Side-chain substitutions in a minibinder against a YqgF-like resolvase

The target is the Holliday junction-type resolvase, a YqgF-like protein, from Acidithrix ferrooxidans.

Target sequence: MAKYVALDLGKRRVGVAVGNNLIGVAVPSESFLVSGDLMLEIDKLVSHLMDYDPSVIVIGDPVSLNGSSGIASSWVHEIGNEIARVGKIEIVYVDERLTTRSATRELAQTGQRGKKLRSRVDSASAAVILSSYFDTINGHDS

Starting binder sequence: SEQDKQIYKDVLEMIDNLEELFEVNAKSAKRILEKLMNSMAKFPDSKEIIEARIKLRELKEKFDRLSQ

The predicted pose of the binder on its target:
């Protein structure tokens, strides 16, 4: 049994979702606001994440087949490496292209379009990432 | 058991997150709560699991009142 925290990394916000692999339900949490450069705020981010007491941090990887997406994926891995170094915690990456479009569409269709809803939309993406990961590991072992 | 104690702690944390989500998207919070209640129904009974289910039912009643 392990506790997971999923991140949807962005330059201005980090979406956060939490879950337990036995319960298999991902819940969106409040996003982390980036005040400047996220690379300079890794200690603060890691301190926030450790309040959840996670065993593993799951990071969405914006991989694509063309070369322009390699820059975004490289940045995500640079941030992830720093999180791993500072937090001394296992990092798992989930390919965002392979997360379900149905789950993302379902959350977007629930009327989450207000300004306050935008911060939860960032965390909704993290919840989709974590739910997809749980389907992979629980579909095999449960 | 120790696993059930950890499940209980995780459920309490999820409840806090769902209460915050409810304030900005009640429909999504209710939907996730139903998934959580369905998941918790699958565990064998224990003191901690029964307590977790009670807390989730209390949250559902609160959400139902607030969304009248």
């Amino acid at each position: 049994m392990a506790k997971y925290v999923a991140l949807d990394l962005g330059k201005r916000r980090v979406g956060v979702a939490v879950g337990n692999n036995l319960i298999g339900v991902a819940v969106p949490s409040e996003s982390f606001l980036v005040s400047g450069d996220l690379m300079l705020e890794i200690d603060k981010l890691v301190s926030h994440l450790m309040d959840y007491d996670p065993s593993v941090i799951v990071i969405g990887d914006p991989v694509s087949l063309n070369g322009s997406s390699g820059i975004a994926s490289s940045w995500v891995h640079e941030i992830g490496n720093e999180i791993a170094r500072v937090g001394k915690i296992e990092i798992v990456y989930v390919d965002e292209r392979l997360t379900t479009r149905s789950a993302t569409r379902e959350l977007a269709q629930t009327g989450q379009r207000g300004k306050k809803l935008r911060s939860r939309v960032d965390s909704a993406s993290a919840a989709v990432i974590l739910s997809s990961y749980f389907d992979t590991i629980n579909g095999h072992d449960s | 058991s120790e696993q059930d104690k950890q499940i209980y702690k995780d459920v309490l944390e999820m409840i806090d997150n769902l209460e915050e989500l409810f304030e900005v998207n009640a429909k999504s919070a209710k939907r996730i709560l139903e998934k959580l209640m369905n998941s918790m129904a699958k565990f064998p009974d224990s003191k901690e699991i029964i307590e977790a289910r009670i807390k989730l039912r209390e949250l559902k009643e609160k959400f139902d009142r607030l969304s009248q």

All structures and binding effects here are computed rather than measured, and may be mistaken.

The first variant makes the substitutions N25V and I32V in the starting binder, which serves as the baseline. Binder Asn25, in a loop, grazes target Thr110, while Ile32 in the binder's second helix rests on target Pro28. The predicted binding outlook is strongly negative, and the baseline stands. No reliable bound arrangement emerges, so contacts cannot explain the loss.

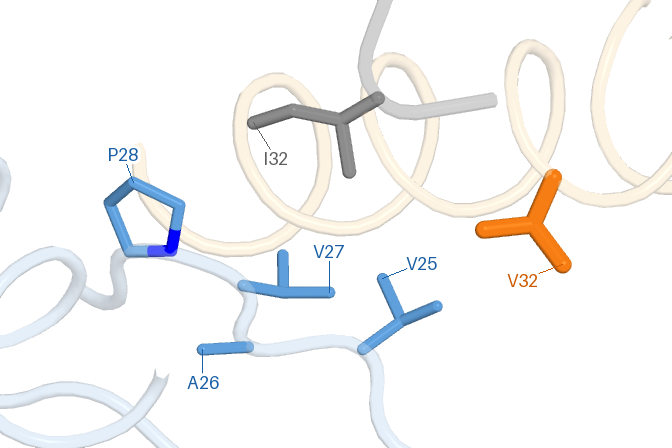
I32V is overlaid on the earlier pose, with the old side chain gray, the new one orange and target Val25 to Pro28 blue. Dashes in these pictures mark polar contacts in a single prediction; only those that persist from model to model count as bonds in the text.

N25M and R31E alter the same loop residue and binder Arg31, which forms a salt bridge from the second helix to target Glu106. Modeling suggests that the pair greatly loosens binding relative to the baseline, and it is discarded. The binder's placement is uncertain. A glutamate might repel target Glu106, but its effect cannot be separated from the methionine's.

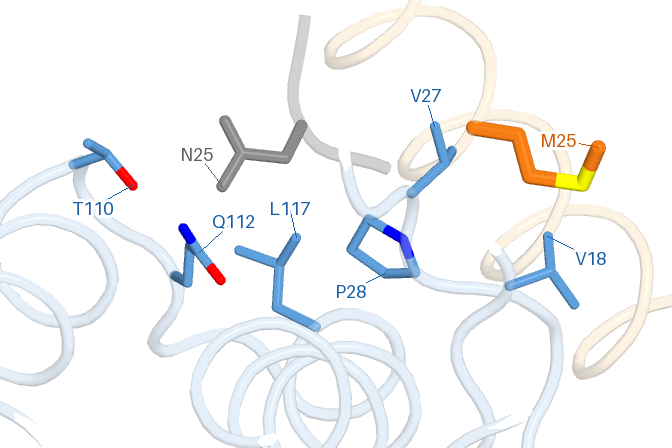
N25M is overlaid on the earlier pose, with target residues including Thr110, Gln112 and Leu117.

Q3L and S39M replace binder Gln3, which meets target Leu22 from the first helix, and binder Ser39, which hydrogen-bonds from the second helix to the backbone of target Ile23. Predicted binding strength shrinks, and neither is kept. Leu3 touches target Met1 and Leu22, and Met39 touches target Ile23 and Val25. The added nonpolar contact may not repay the loss of the serine's hydrogen bond.

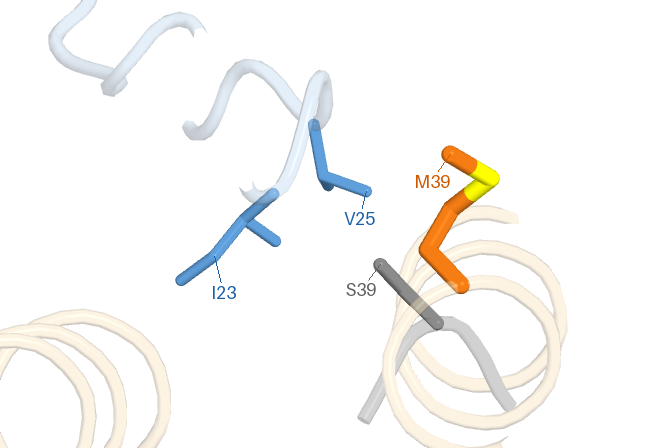
S39M is shown with target Ile23 and Val25.

V11E and F43M change binder Val11, a first-helix residue just reaching target Ile23, and binder Phe43, a loop residue lying against target Leu22 and Ile23. The computed outlook is strongly negative, leaving the baseline unchanged. The model finds no dependable pose. Either a charge beside this nonpolar patch or the loss of the ring covering it could be responsible.

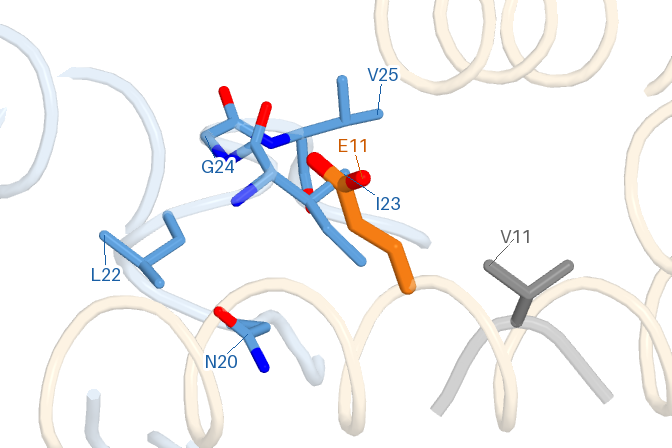
V11E is overlaid on the earlier pose, with target Asn20 and Leu22 to Val25.

V24G removes the side chain of binder Val24, which contacts target Leu117 from the end of the first helix. The modeled complex suggests tighter binding, and this variant becomes the baseline. Gly24 has no persistent target contact, so new packing at this position does not explain the gain. Glycine may ease the turn out of the helix or let the binder settle closer.

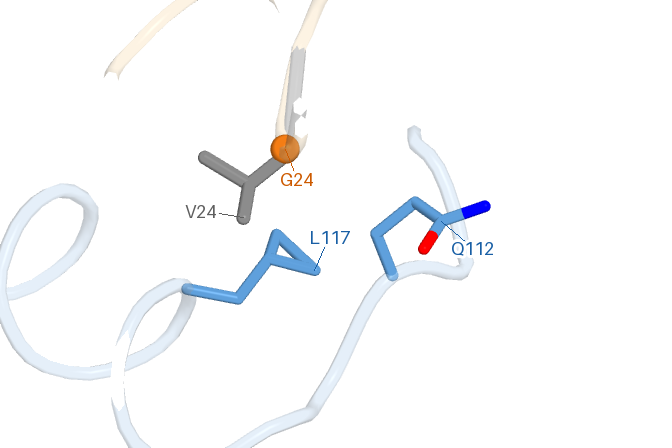
V24G is shown with target Gln112 and Leu117, the old binder overlaid on the new pose.

I32V, now alone, shortens the binder side chain resting on target Pro28. Binding is expected to weaken, so isoleucine stays. Val32 contacts target Val27 instead. Both side chains are branched and nonpolar, which suggests that isoleucine's extra carbon matters for reaching the proline ring.

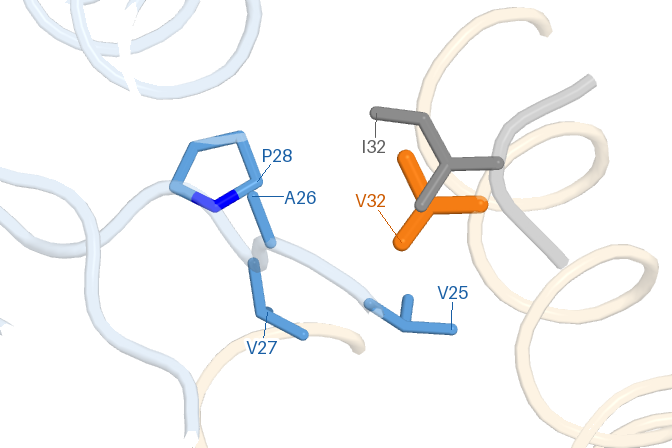
I32V is shown with target Val25, Ala26, Val27 and Pro28.

I7K and L36F affect both binder helices: Ile7 lies against target Met1 and Ile23, and binder Leu36 against target Val25. The predicted outlook is strongly negative, and both are dropped. The complex cannot be modeled with confidence. Lysine would bring charge into a nonpolar contact and phenylalanine could crowd its site, but neither effect is isolated.

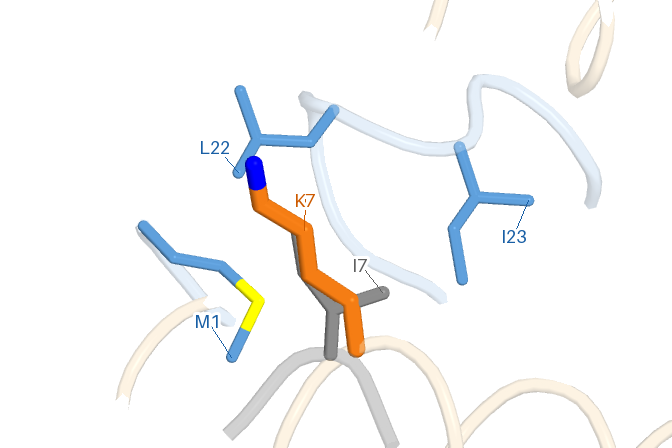
I7K is shown with target Met1, Leu22 and Ile23.

E20Y and L36M replace binder Glu20 in the first helix and binder Leu36 beside target Val25. Glu20 forms a salt bridge with target Arg120 in the starting design but only leans against it in this baseline. The modeled complex suggests looser binding, and the baseline holds. Tyr20 and Met36 keep the same partners, while binder Phe43 loses contact with target Ile23. The altered shapes may disturb the fit farther along the interface.

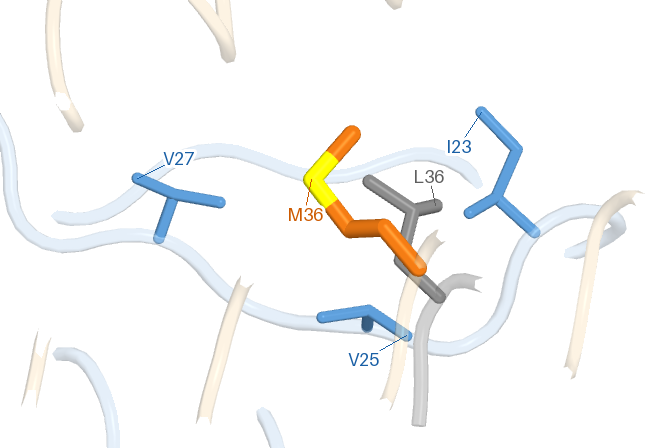
L36M is shown with target Ile23, Val25 and Val27.

Q6V and N17P fall in the binder's first helix, where Gln6 and Asn17 touch target Met1 and Val27, respectively. Computed binding strength shrinks sharply, and the pair is set aside. Val6 keeps its partner, but Pro17 only brushes target Val27 and Arg120, and binder Phe43 leaves target Ile23. Binder Glu20 and Arg31 regain salt bridges to target Arg120 and Glu106 without rescuing the variant. Proline lacks the backbone amide hydrogen that a helix uses, so distortion is a plausible cause.

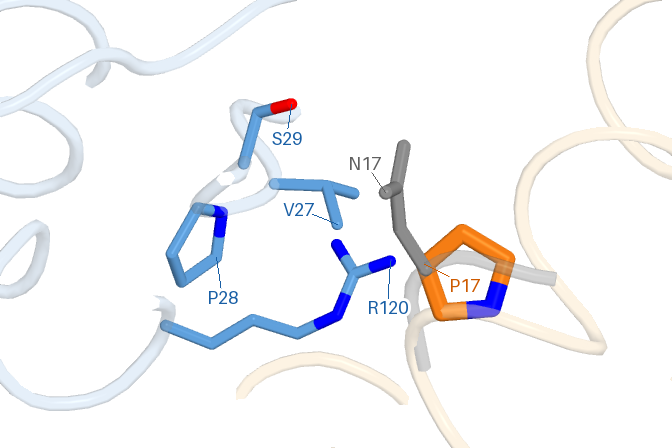
N17P is shown with target Val27, Pro28, Ser29 and Arg120.

L18P and K35R replace binder Leu18, on target Val27, and binder Lys35, on target Val25. The modeled outlook is strongly negative, and neither is retained. No convincing pose is found. Proline probably disrupts the first helix while removing a nonpolar contact, although the arginine in the second helix may contribute.

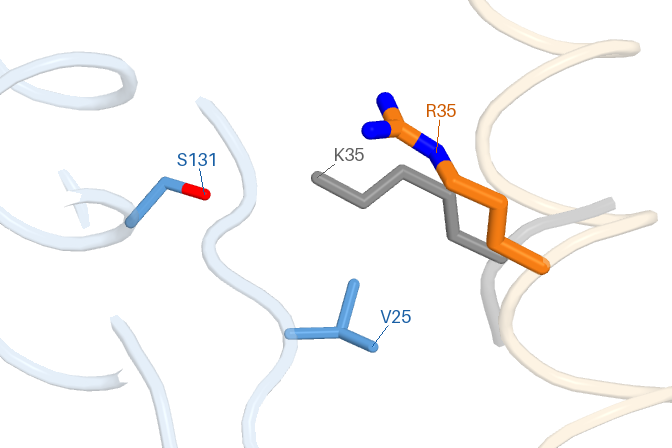
K35R is overlaid on the earlier pose, with target Val25 and Ser131.

E23D and M40R change binder Glu23 in the first helix and Met40 in the second, which lightly touch target Leu117 and Ile23, respectively. Modeling suggests much looser binding, so the baseline remains. With the pose unresolved, explanations are tentative: aspartate favors helices less than glutamate does, and arginine would put charge beside a nonpolar target loop.

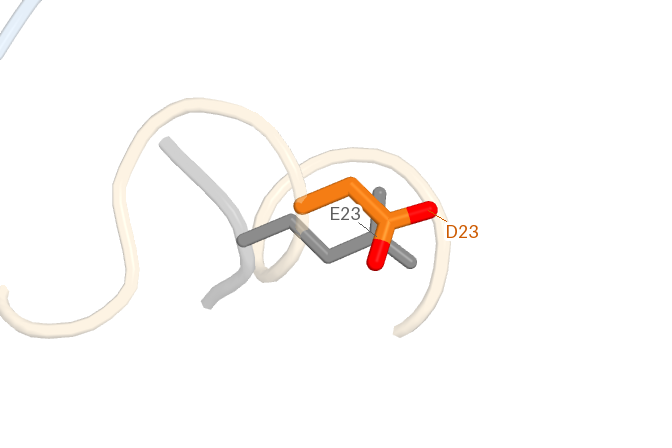
E23D is shown with no target residue close enough to be drawn.

E20Q and N25D neutralize binder Glu20, which leans on target Arg120, and add a charge at binder Asn25, which now has no lasting target contact. Predicted binding strength grows, and both join V24G in the baseline. Gln20 stays against target Arg120 and adds a hydrogen bond to it, Asp25 skims target Leu107 and Val121, and binder Met40 settles onto target Ile23. An amide oxygen is a suitable acceptor for arginine and may account for some of the gain, though neither substitution is tested alone.

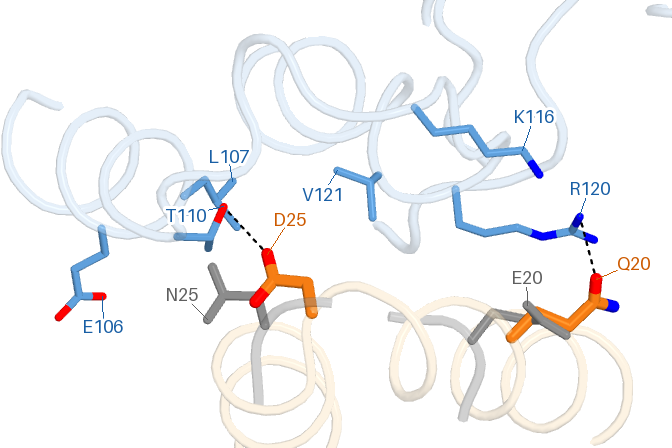
N25D and E20Q are shown with target residues including Leu107, Arg120 and Val121.

G24A and S28L enlarge binder Gly24, now in faint contact with target Gln112, Arg118 and Val121, and binder Ser28, a second-helix residue without a regular target partner. The predicted outlook is negative, and the smaller residues stay. Ala24 grazes target Leu117 and Arg120, while Leu28 reaches target Ala124. The result fits the earlier preference for glycine over valine, suggesting that bulk near this turn is unwelcome, but the leucine could also be responsible.

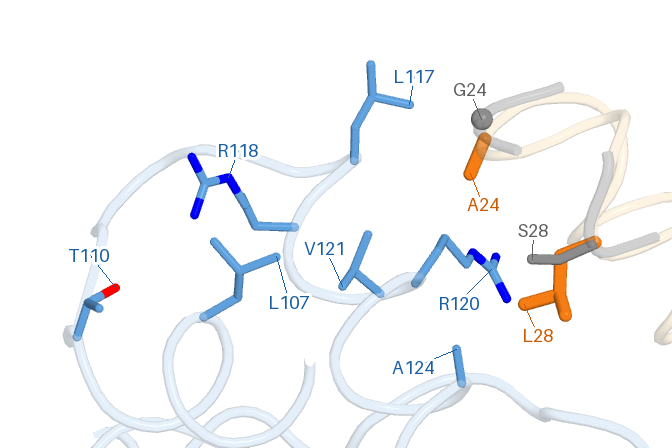
G24A and S28L are shown with target residues including Leu117, Arg120 and Ala124.

L21K replaces binder Leu21, which nestles among target Pro28, Arg120 and Val121 from the first helix. The modeled complex suggests that this loosens binding, and leucine is retained. Lys21 holds none of those contacts steadily. A positive charge probably suits neither the nonpolar surfaces nor the neighboring arginine.

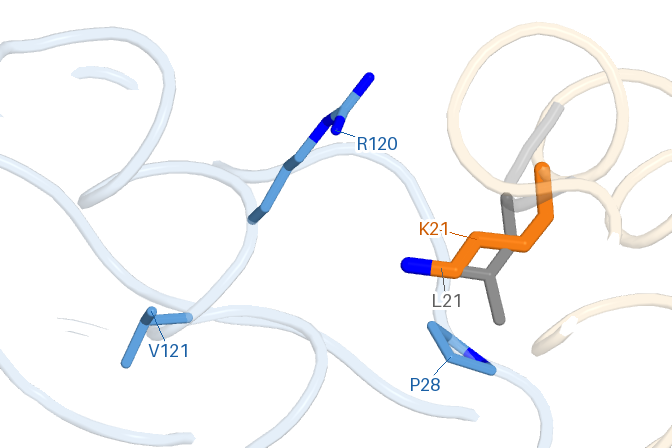
L21K is shown with target Pro28, Arg120 and Val121.

Q20L and I32M replace binder Gln20, hydrogen-bonded to target Arg120, and binder Ile32, on target Pro28. Expected binding strength falls steeply, and the variant is dropped. Leu20 touches target Lys116, Leu117 and Arg120 without the hydrogen bond, Met32 spans target Pro28 and Ala127, and binder Glu23 meets target Leu117. However, binder Glu13 loses its salt bridge to target Lys3, and binder Asn17 and Met40 lose packing against target Ser29 and Ile23. The local gains seem to come at the expense of the wider fit.

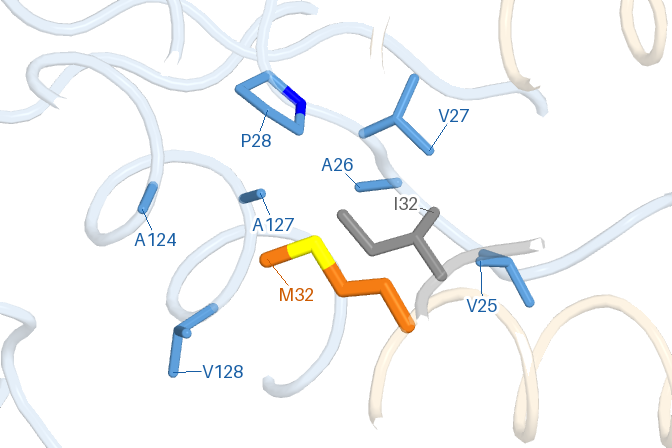
I32M is shown with target residues including Pro28, Ala124 and Ala127.

N17Y and F43S change binder Asn17, now hydrogen-bonded to target Ser29 and Arg120, and binder Phe43, which covers target Leu22 and Ile23. The computed outlook is strongly negative, and the baseline stands. The binder has no trustworthy placement. Tyrosine is unlikely to reproduce asparagine's compact hydrogen bonding, and serine cannot supply a ring's nonpolar surface, so either could be costly.

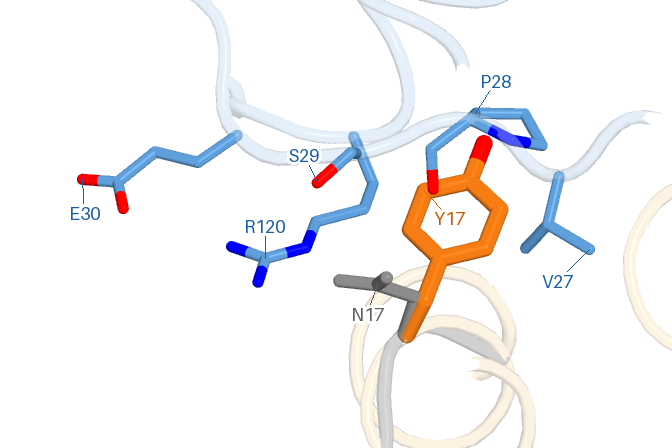
N17Y is overlaid on the earlier pose, with target Val27 to Glu30 and Arg120.

E2M and M14A alter the binder's first helix, where Glu2 has no stable target partner and Met14 touches target Ile23 and Val27. The modeled complex suggests tighter binding, and both enter the baseline. Met2 likewise makes no sustained contact, and Ala14 only just reaches target Val27, so these contacts do not explain the gain. A smaller residue at position 14 may let the helix seat more comfortably, but an effect of Met2 cannot be excluded.

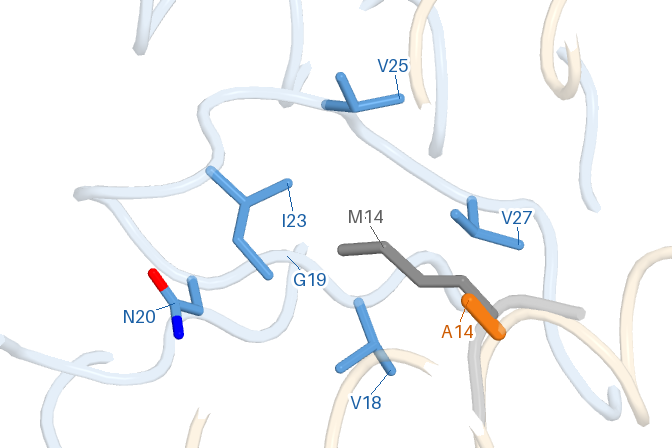
M14A is shown with target residues including Gly19, Ile23 and Val27.

The best design overall carries E2M, M14A, E20Q, V24G and N25D. It is predicted to bind far better than the starting binder, and its interface is modeled with confidence.

Final binder sequence: SMQDKQIYKDVLEAIDNLEQLFEGDAKSAKRILEKLMNSMAKFPDSKEIIEARIKLRELKEKFDRLSQ

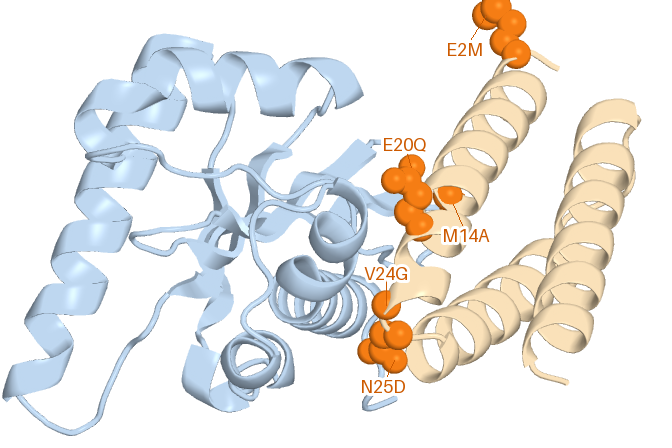
The final complex is shown with the target pale blue, the binder pale orange and the side chains that differ from the start as orange spheres.

Against this target, the predictions favor well-fitted nonpolar side chains along the stretch from target Leu22 to Pro28. Binder Ile7, Met40 and Phe43 gather around target Ile23, binder Leu36 and Lys35 lie against target Val25, and binder Leu18 covers target Val27. Single substitutions give the clearest support to binder Leu21 and Ile32, both on target Pro28, where leucine is preferred to lysine and isoleucine to the shorter valine.

They also favor specific polar partners around this patch. Acidic binder residues at positions 10 and 13 pair with target Lys3, and binder amides at 17 and 20 hydrogen-bond to target Arg120, the former also to target Ser29. The small hydroxyl side chain of binder Ser39 reaches the backbone of target Ile23.

Glycine is favored at binder position 24, and alanine at 14 is at least compatible with better predicted binding, so added contact is not itself a sign of improvement. The predictions argue against charge in the nonpolar contacts, proline within the first helix, replacement of binder Phe43, and trading hydrogen bonds for nonpolar bulk, although most of these cautions rest on paired substitutions.